The target is a bacterial iron-sulfur cluster assembly accessory protein.

Target sequence: MNITLTDDAATRLRTLLENEGEDACIRIRETKIGAACKARIVLVLSIDEREDEDVEEEAGALPFVINSDLVDQYGEAFSVSLDGMKVPVVVAEG

Starting binder sequence: LKLYMNMQIGPVALVLDPEKGKPYRSWVPSEYSEPVNISDEDLSRIESIFERAAKMVRNGEPDEKKFRELISEARSIAKKYPGIIFDAHIQ

Here is the predicted structure of the unmutated complex.
């Protein structure tokens, strides 16, 4: 897995993890956004703990995890940055 | 009996997925959200609702009436904030 992480995203995520437990990681996952017929599946970031089937990579001194099934689906390359409202976001590059 | 709840509160989504039994939070990209100025108290109340629902599922004692009460409680809070998107159903 290859994480491209911008400096501002690294700083923001590090701050957000500061008060979490030592086992906390940044997880790349799919989640449903919106409701009913307008809902869509989006790759997002969350805080989570490691799971047995995770692929793990450290970027910017941050632990990133993703379920191996998602690597099969999206590839191994991901870009992590902040959007225009400074929200951490992820895009698959594969 | 399973309960799905997904509440999008500005840049954060709180999710209870029947496949996991543990609620999780995700950041919502800003192109899919609008700001919500929710109070800490109401956010705490919503988080408590999600955790209580998850415990009922994990303990193997799901109760449709109690699930509907939790959904109603969550929806009454969500109605105070026009930007919140709340999707829930019992299956």

Every structure and effect here is computed from predicted complexes, not measured.

## Mutant 1

We begin with Pro11Asn/Pro62Asp, both in binder loops. Pro11 grazes the target's Val87, while Pro62 makes no lasting contact. The predicted effect on binding is a probable improvement.

Asn11 settles against Val87, Asp62 stays off the interface, and binder Pro29 gains the target's Val42. Removing a rigid proline may let the loop fit more closely, though neither substitution is tested alone. This mutant becomes our template.

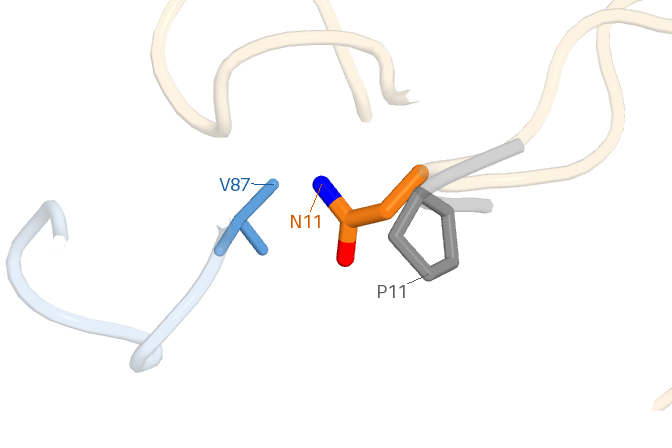
Pro11Asn beside Val87, with the old side chain gray, the new one orange and target residues blue. The close-ups each come from a single predicted structure, whose polar contacts are dashed; some don't hold up in repeat predictions, and the text doesn't count them.

## Mutant 2

Next comes Tyr24Leu/Ile85Met. Tyr24, on the binder's third strand, lies against the target's Arg29 and hydrogen-bonds to its Thr31. Ile85, on the fourth strand, covers target Gly34 and Ala35. The variant is predicted to reduce affinity.

Leu24 touches target Arg29 and Asp48 but has no hydroxyl for Thr31, a plausible cost. Met85 keeps isoleucine's partners, while binder Trp27 and Pro29 lose target Val87 and Val42, respectively.

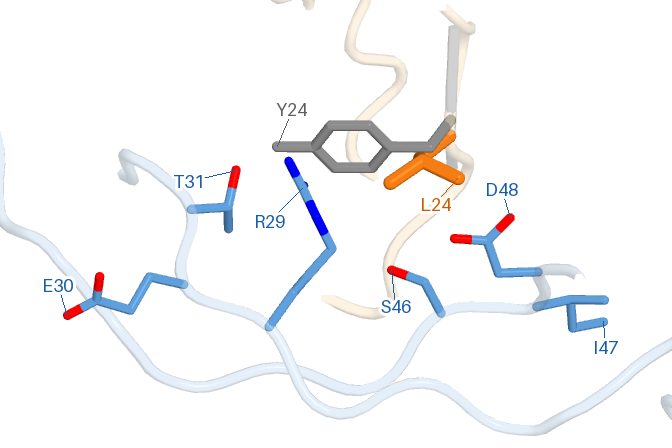
Tyr24Leu with target Arg29, Thr31 and Asp48.

## Mutant 3

In Tyr4Glu/Ser30Gln, the first-strand Tyr4 only brushes the target's Lys32. Ser30, in a loop, hydrogen-bonds to target Asp83 through both backbone and side chain, and touches Met85. Modelled binding is greatly diminished.

Glu4 finds no partner. Gln30 bonds to the backbone of target Gly84 and Met85 but loses the side-chain bond to Asp83, and the Tyr24 bond to target Thr31 also goes. Serine's short reach may suit Asp83 better.

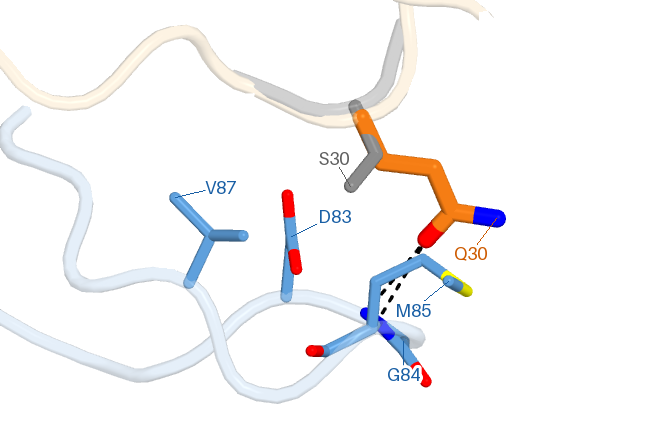
Ser30Gln with target Asp83, Gly84 and Met85.

## Mutant 4

Now take Ser26Trp/Ile85Leu. Ser26, on the third strand, rests on the target's Val44, and Ile85 on its Gly34 and Ala35. The prediction is a probable impairment.

Trp26 spreads across target Thr31, Ile33, Val44 and Ser46, but Leu85 loses contact. Hydrogen bonds from binder Asn6, Gln8 and Tyr24 disappear, suggesting that the bulky ring wedges this side of the interface open.

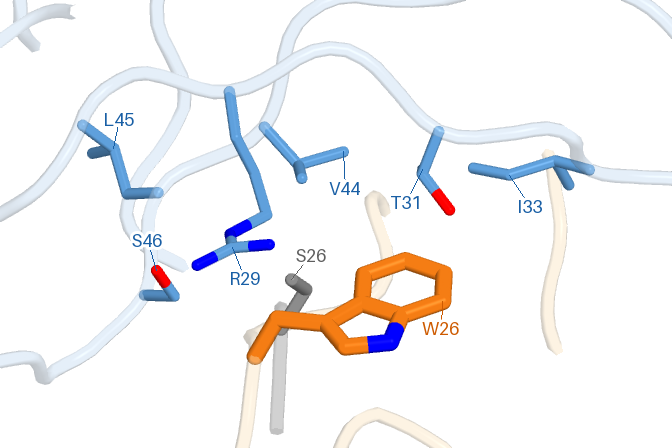
Ser26Trp with target Thr31, Ile33, Val44 and Ser46.

## Mutant 5

Tyr24Leu/Ile85Ala alters the tyrosine on the target's Arg29 and Thr31, and the isoleucine on its Gly34 and Ala35. The model makes this an affinity-reducing change.

Leu24 again lacks the Thr31 bond, and the small Ala85 hardly reaches its partners. Leucine at 24 has now lost ground with both a long and a short residue at 85, which casts suspicion on it without isolating it.

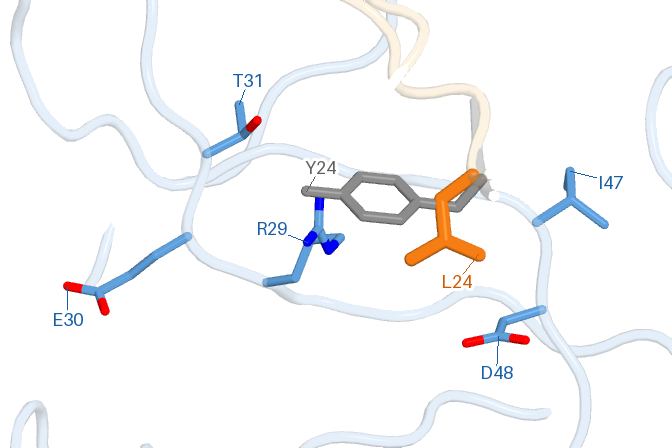
Tyr24Leu with target Arg29, Thr31, Ile47 and Asp48.

## Mutant 6

Consider Asn6Asp/Ile85Val. Asn6, on the first strand, hydrogen-bonds to the backbone of target Lys32, near where Ile85 meets Gly34 and Ala35. Predicted binding falls sharply.

Neither new residue holds a contact, and binder Gln8, Tyr24 and Ser26 lose interactions too. Aspartate cannot donate a hydrogen bond as asparagine's amide can, and valine is shorter than isoleucine, so both may loosen this edge.

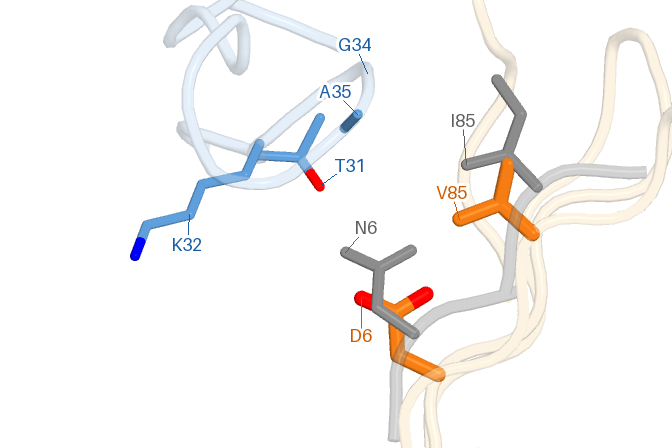
Ile85Val and Asn6Asp with target Lys32, Gly34 and Ala35.

## Mutant 7

Tyr4Phe/Gln8Lys changes the first strand, where Tyr4 skims the target's Lys32 and Gln8 hydrogen-bonds to its Gly34 backbone. We get a probable large impairment in predicted binding.

Both replacements lose contact, and the Asn6 and Tyr24 hydrogen bonds go, although binder Arg25 gains a backbone bond with target Ile47. A neutral amide may suit the exposed target backbone better than lysine's long, charged chain.

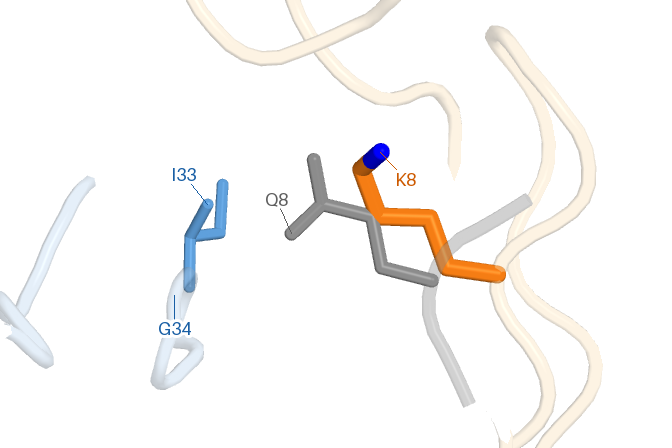
Gln8Lys with target Ile33 and Gly34.

## Mutant 8

Here we have Lys22Leu/Tyr32Phe. Lys22, on the third strand, forms a salt bridge with the target's Glu49. The loop residue Tyr32 lies on target Ile33, Arg40 and Val42. The computed effect is reduced affinity.

Phe32 keeps the same neighbours, whereas Leu22 has none. The missing charge pair is the likelier explanation, though tyrosine's hydroxyl could also matter.

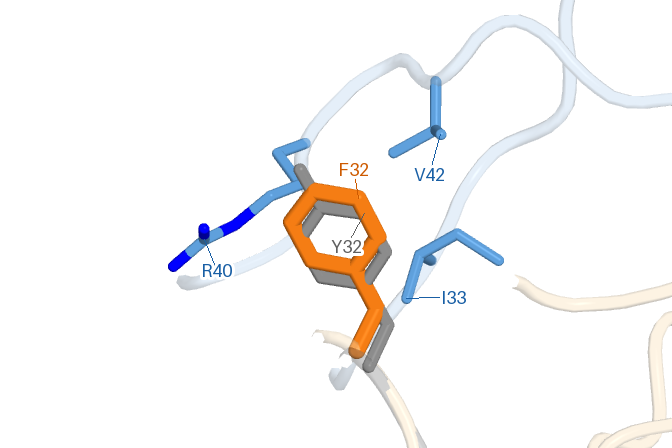
Tyr32Phe with target Ile33, Arg40 and Val42.

## Mutant 9

Tyr32Asp/Ile85Leu replaces the ring on the target's Ile33, Arg40 and Val42, along with the isoleucine on its Gly34 and Ala35. Binding is predicted to be much diminished.

Asp32 forms a salt bridge with Arg40 and keeps Ile33 but gives up Val42, while Leu85 retains only Gly34. A charge pair apparently does not make up for the lost hydrophobic cover.

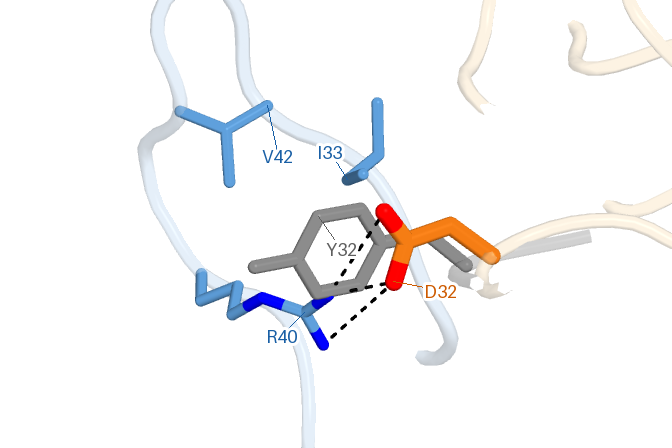
Tyr32Asp with target Ile33, Arg40 and Val42.

## Mutant 10

We turn to Tyr24Glu/Pro29Glu. Tyr24 engages the target's Arg29 and Thr31, and Pro29, in a loop, sits on its Val42 and Val89. The model points to a probable severe impairment.

Glu24 pairs with Arg29 but loses Thr31, and Glu29 keeps only Val89. Placing a carboxylate against valines is likely costly, since they cannot replace the water it sheds.

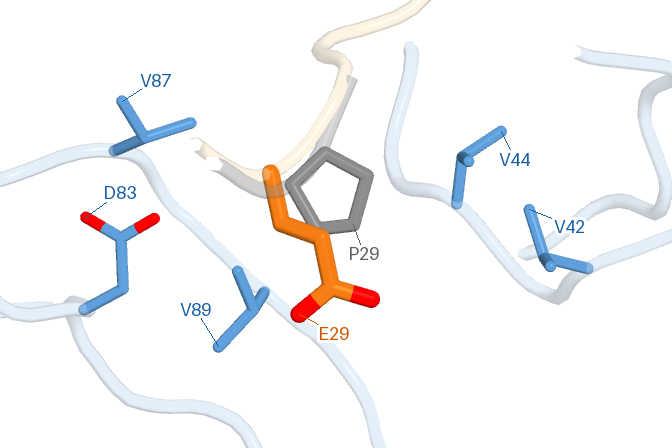
Pro29Glu with target Val42, Val44 and Val89.

## Mutant 11

In Ser30Lys/Asp87Glu, Ser30 starts out bonded to the target's Asp83, and the fourth-strand Asp87 forms a salt bridge with its Lys32. This variant is expected to reduce affinity strongly.

Glu87 keeps the bridge. Lys30 keeps the backbone bond to Asp83 but, despite its charge, makes no salt bridge there. As with glutamine, serine's side-chain bond is gone, which may account for the drop.

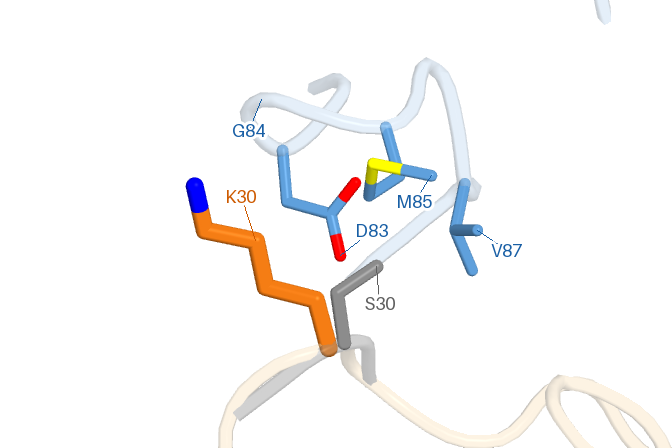
Ser30Lys with target Asp83, Gly84 and Met85.

## Mutant 12

Ser26Met/Tyr32Ile changes the serine on the target's Val44 and the tyrosine on its Ile33, Arg40 and Val42. Modelled binding is diminished.

Ile32 keeps tyrosine's partners, and Met26 adds target Thr31 and Ser46. Yet binder Asn6, Gln8 and Tyr24 lose their hydrogen bonds, just as with Trp26, again suggesting too much bulk at 26.

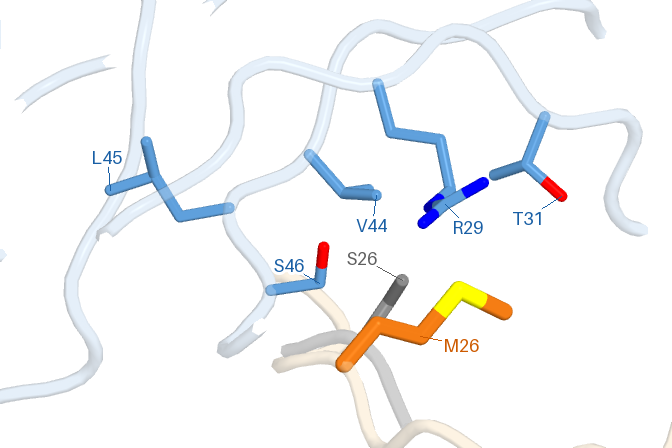
Ser26Met with target Thr31, Val44 and Ser46.

## Mutant 13

With Lys22Gln/Tyr24Lys, we alter the lysine paired with target Glu49 and the tyrosine on target Arg29 and Thr31. The prediction is a probable major impairment.

Gln22 merely grazes target Asp48. Lys24 forms a salt bridge with that aspartate but sits close to the positive Arg29. Repulsion, together with the lost Glu49 and Thr31 interactions, plausibly outweighs the gain.

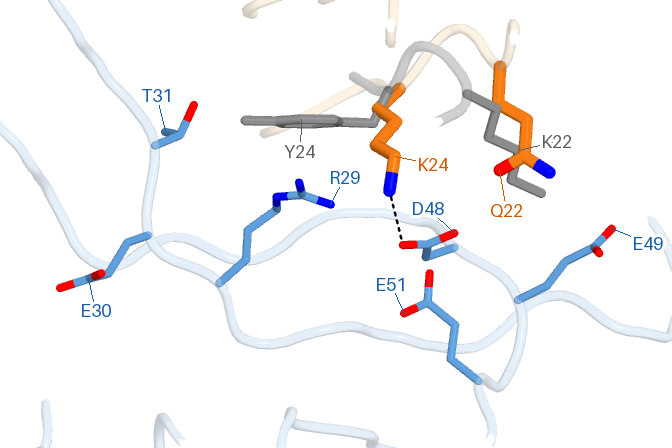
Tyr24Lys and Lys22Gln with target Arg29, Thr31, Asp48 and Glu49.

## Mutant 14

Next is Gln8Phe/Pro29Tyr. Gln8 bonds to the target's Gly34 backbone, and Pro29 rests on its Val42 and Val89. The variant is predicted to be strongly affinity-reducing.

The model cannot place this binder reliably, so the new contacts are unknown. Losing the amide or crowding the valines could be responsible, but that is conjecture.

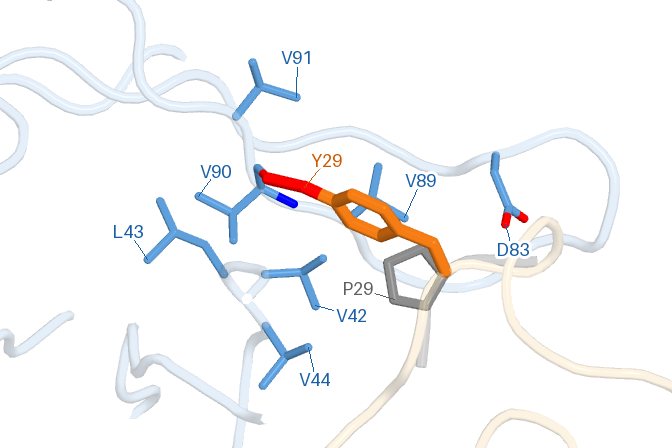
Pro29Tyr in an uncertain pose near target Val42, Val44 and Val89.

## Mutant 15

Ser26Ala/Trp27Leu changes neighbours on the third strand. Ser26 touches the target's Val44. Trp27 lies among its Leu13, Leu16, Leu45, Ser46, Ile47, Val87 and Pro88, with a backbone bond to Leu45. Predicted binding is enhanced.

Ala26 touches target Thr31, and Leu27 keeps Leu16, Leu45, Pro88 and the backbone bond. Binder Arg25 gains a salt bridge to target Glu20 and a backbone bond with Ile47, while Pro29 shifts from Val42 to Val44. Slimmer side chains may let the strands pair more closely. Both substitutions join the template.

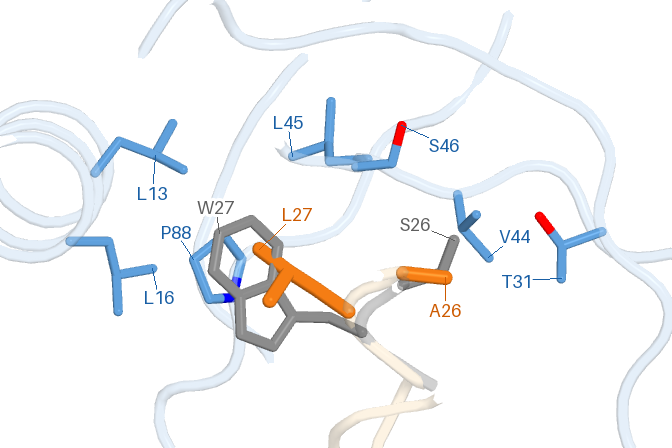
Trp27Leu and Ser26Ala with target Leu16, Thr31, Leu45 and Pro88.

## Mutant 16

Now consider Tyr24Trp/Leu27Phe. In this template, Tyr24 touches target Arg29, Thr31, Ser46 and Asp48, still bonding to Thr31. Leu27 meets target Leu16, Leu45 and Pro88. A large impairment of binding is probable, the model says.

Trp24 loses the hydrogen bond, along with Ser46 and Asp48, while Phe27 adds target Ser46 and Ile47. The missing hydroxyl may matter, as may renewed bulk at 27.

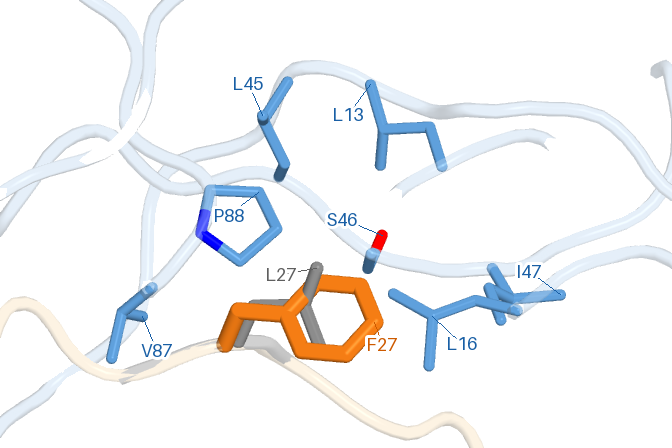
Leu27Phe with target Leu16, Leu45, Ile47 and Pro88.

## Mutant 17

In Asn11His/Pro23Trp, Asn11 rests on the target's Val87, and the third-strand Pro23 just reaches its Asp48. This is predicted to be an affinity-enhancing change.

His11 stays on Val87, and Trp23 has no stable contact. Nearby, binder Lys22 trades target Glu49 for Asp48 and Glu51, and Lys20 also pairs with Glu51. The benefit may be indirect, with proline's removal repositioning the lysines. Both substitutions are kept.

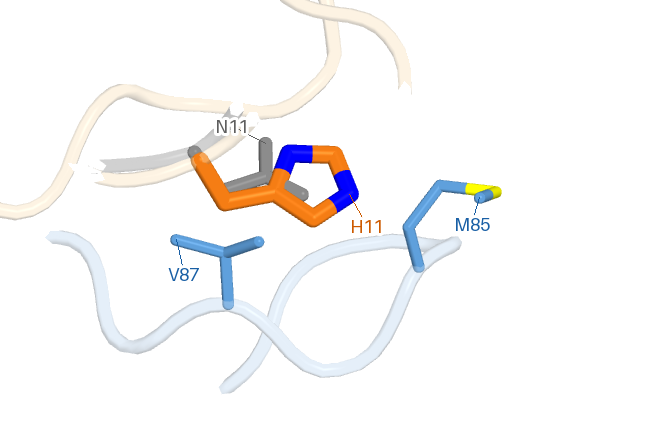
Asn11His with target Met85 and Val87.

## What the target wants

Mutant 17 is the best design overall, carrying Pro11His/Pro23Trp/Ser26Ala/Trp27Leu/Pro62Asp relative to the start. It has a confidently modelled interface and far better predicted binding.

Final binder sequence: LKLYMNMQIGHVALVLDPEKGKWYRALVPSEYSEPVNISDEDLSRIESIFERAAKMVRNGEDDEKKFRELISEARSIAKKYPGIIFDAHIQ

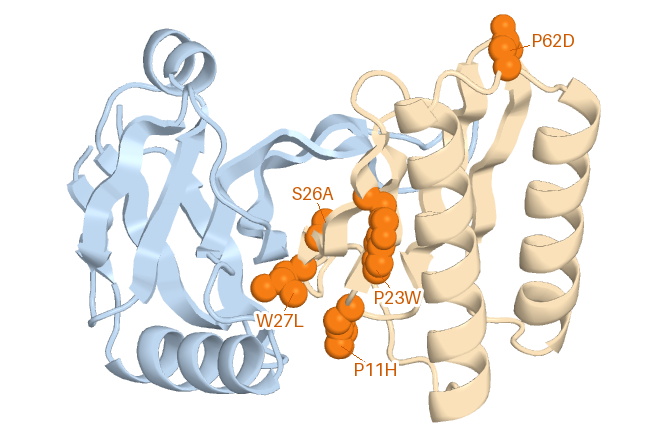
The final complex, with the target pale blue, the binder pale orange and the changed side chains as orange spheres.

The predictions favor a binder strand that pairs with the target's Leu45 and Ile47 backbone, with a small residue at 26 and leucine at 27. They favor positive charges at binder positions 20, 22 and 25, facing target Glu51, Asp48 and Glu20. Tyr24 and Ser30 supply hydroxyls for target Thr31 and Asp83, and Asn6 offers an amide to its Lys32 backbone. Binder His11, Val28, Pro29, Tyr32 and Ile85 cover the largely nonpolar surface around them. Gln8 and Asp87 stay in the sequence, though their original contacts fade by the final model.

The predictions disfavor bulk at 26, long side chains at 30, acids at 29 or 32, and every tested replacement of Tyr24. Because substitutions came in pairs, each of these preferences is an inference. Across the mutants, extra contacts seem to help little when they come at the cost of well-placed hydrogen bonds.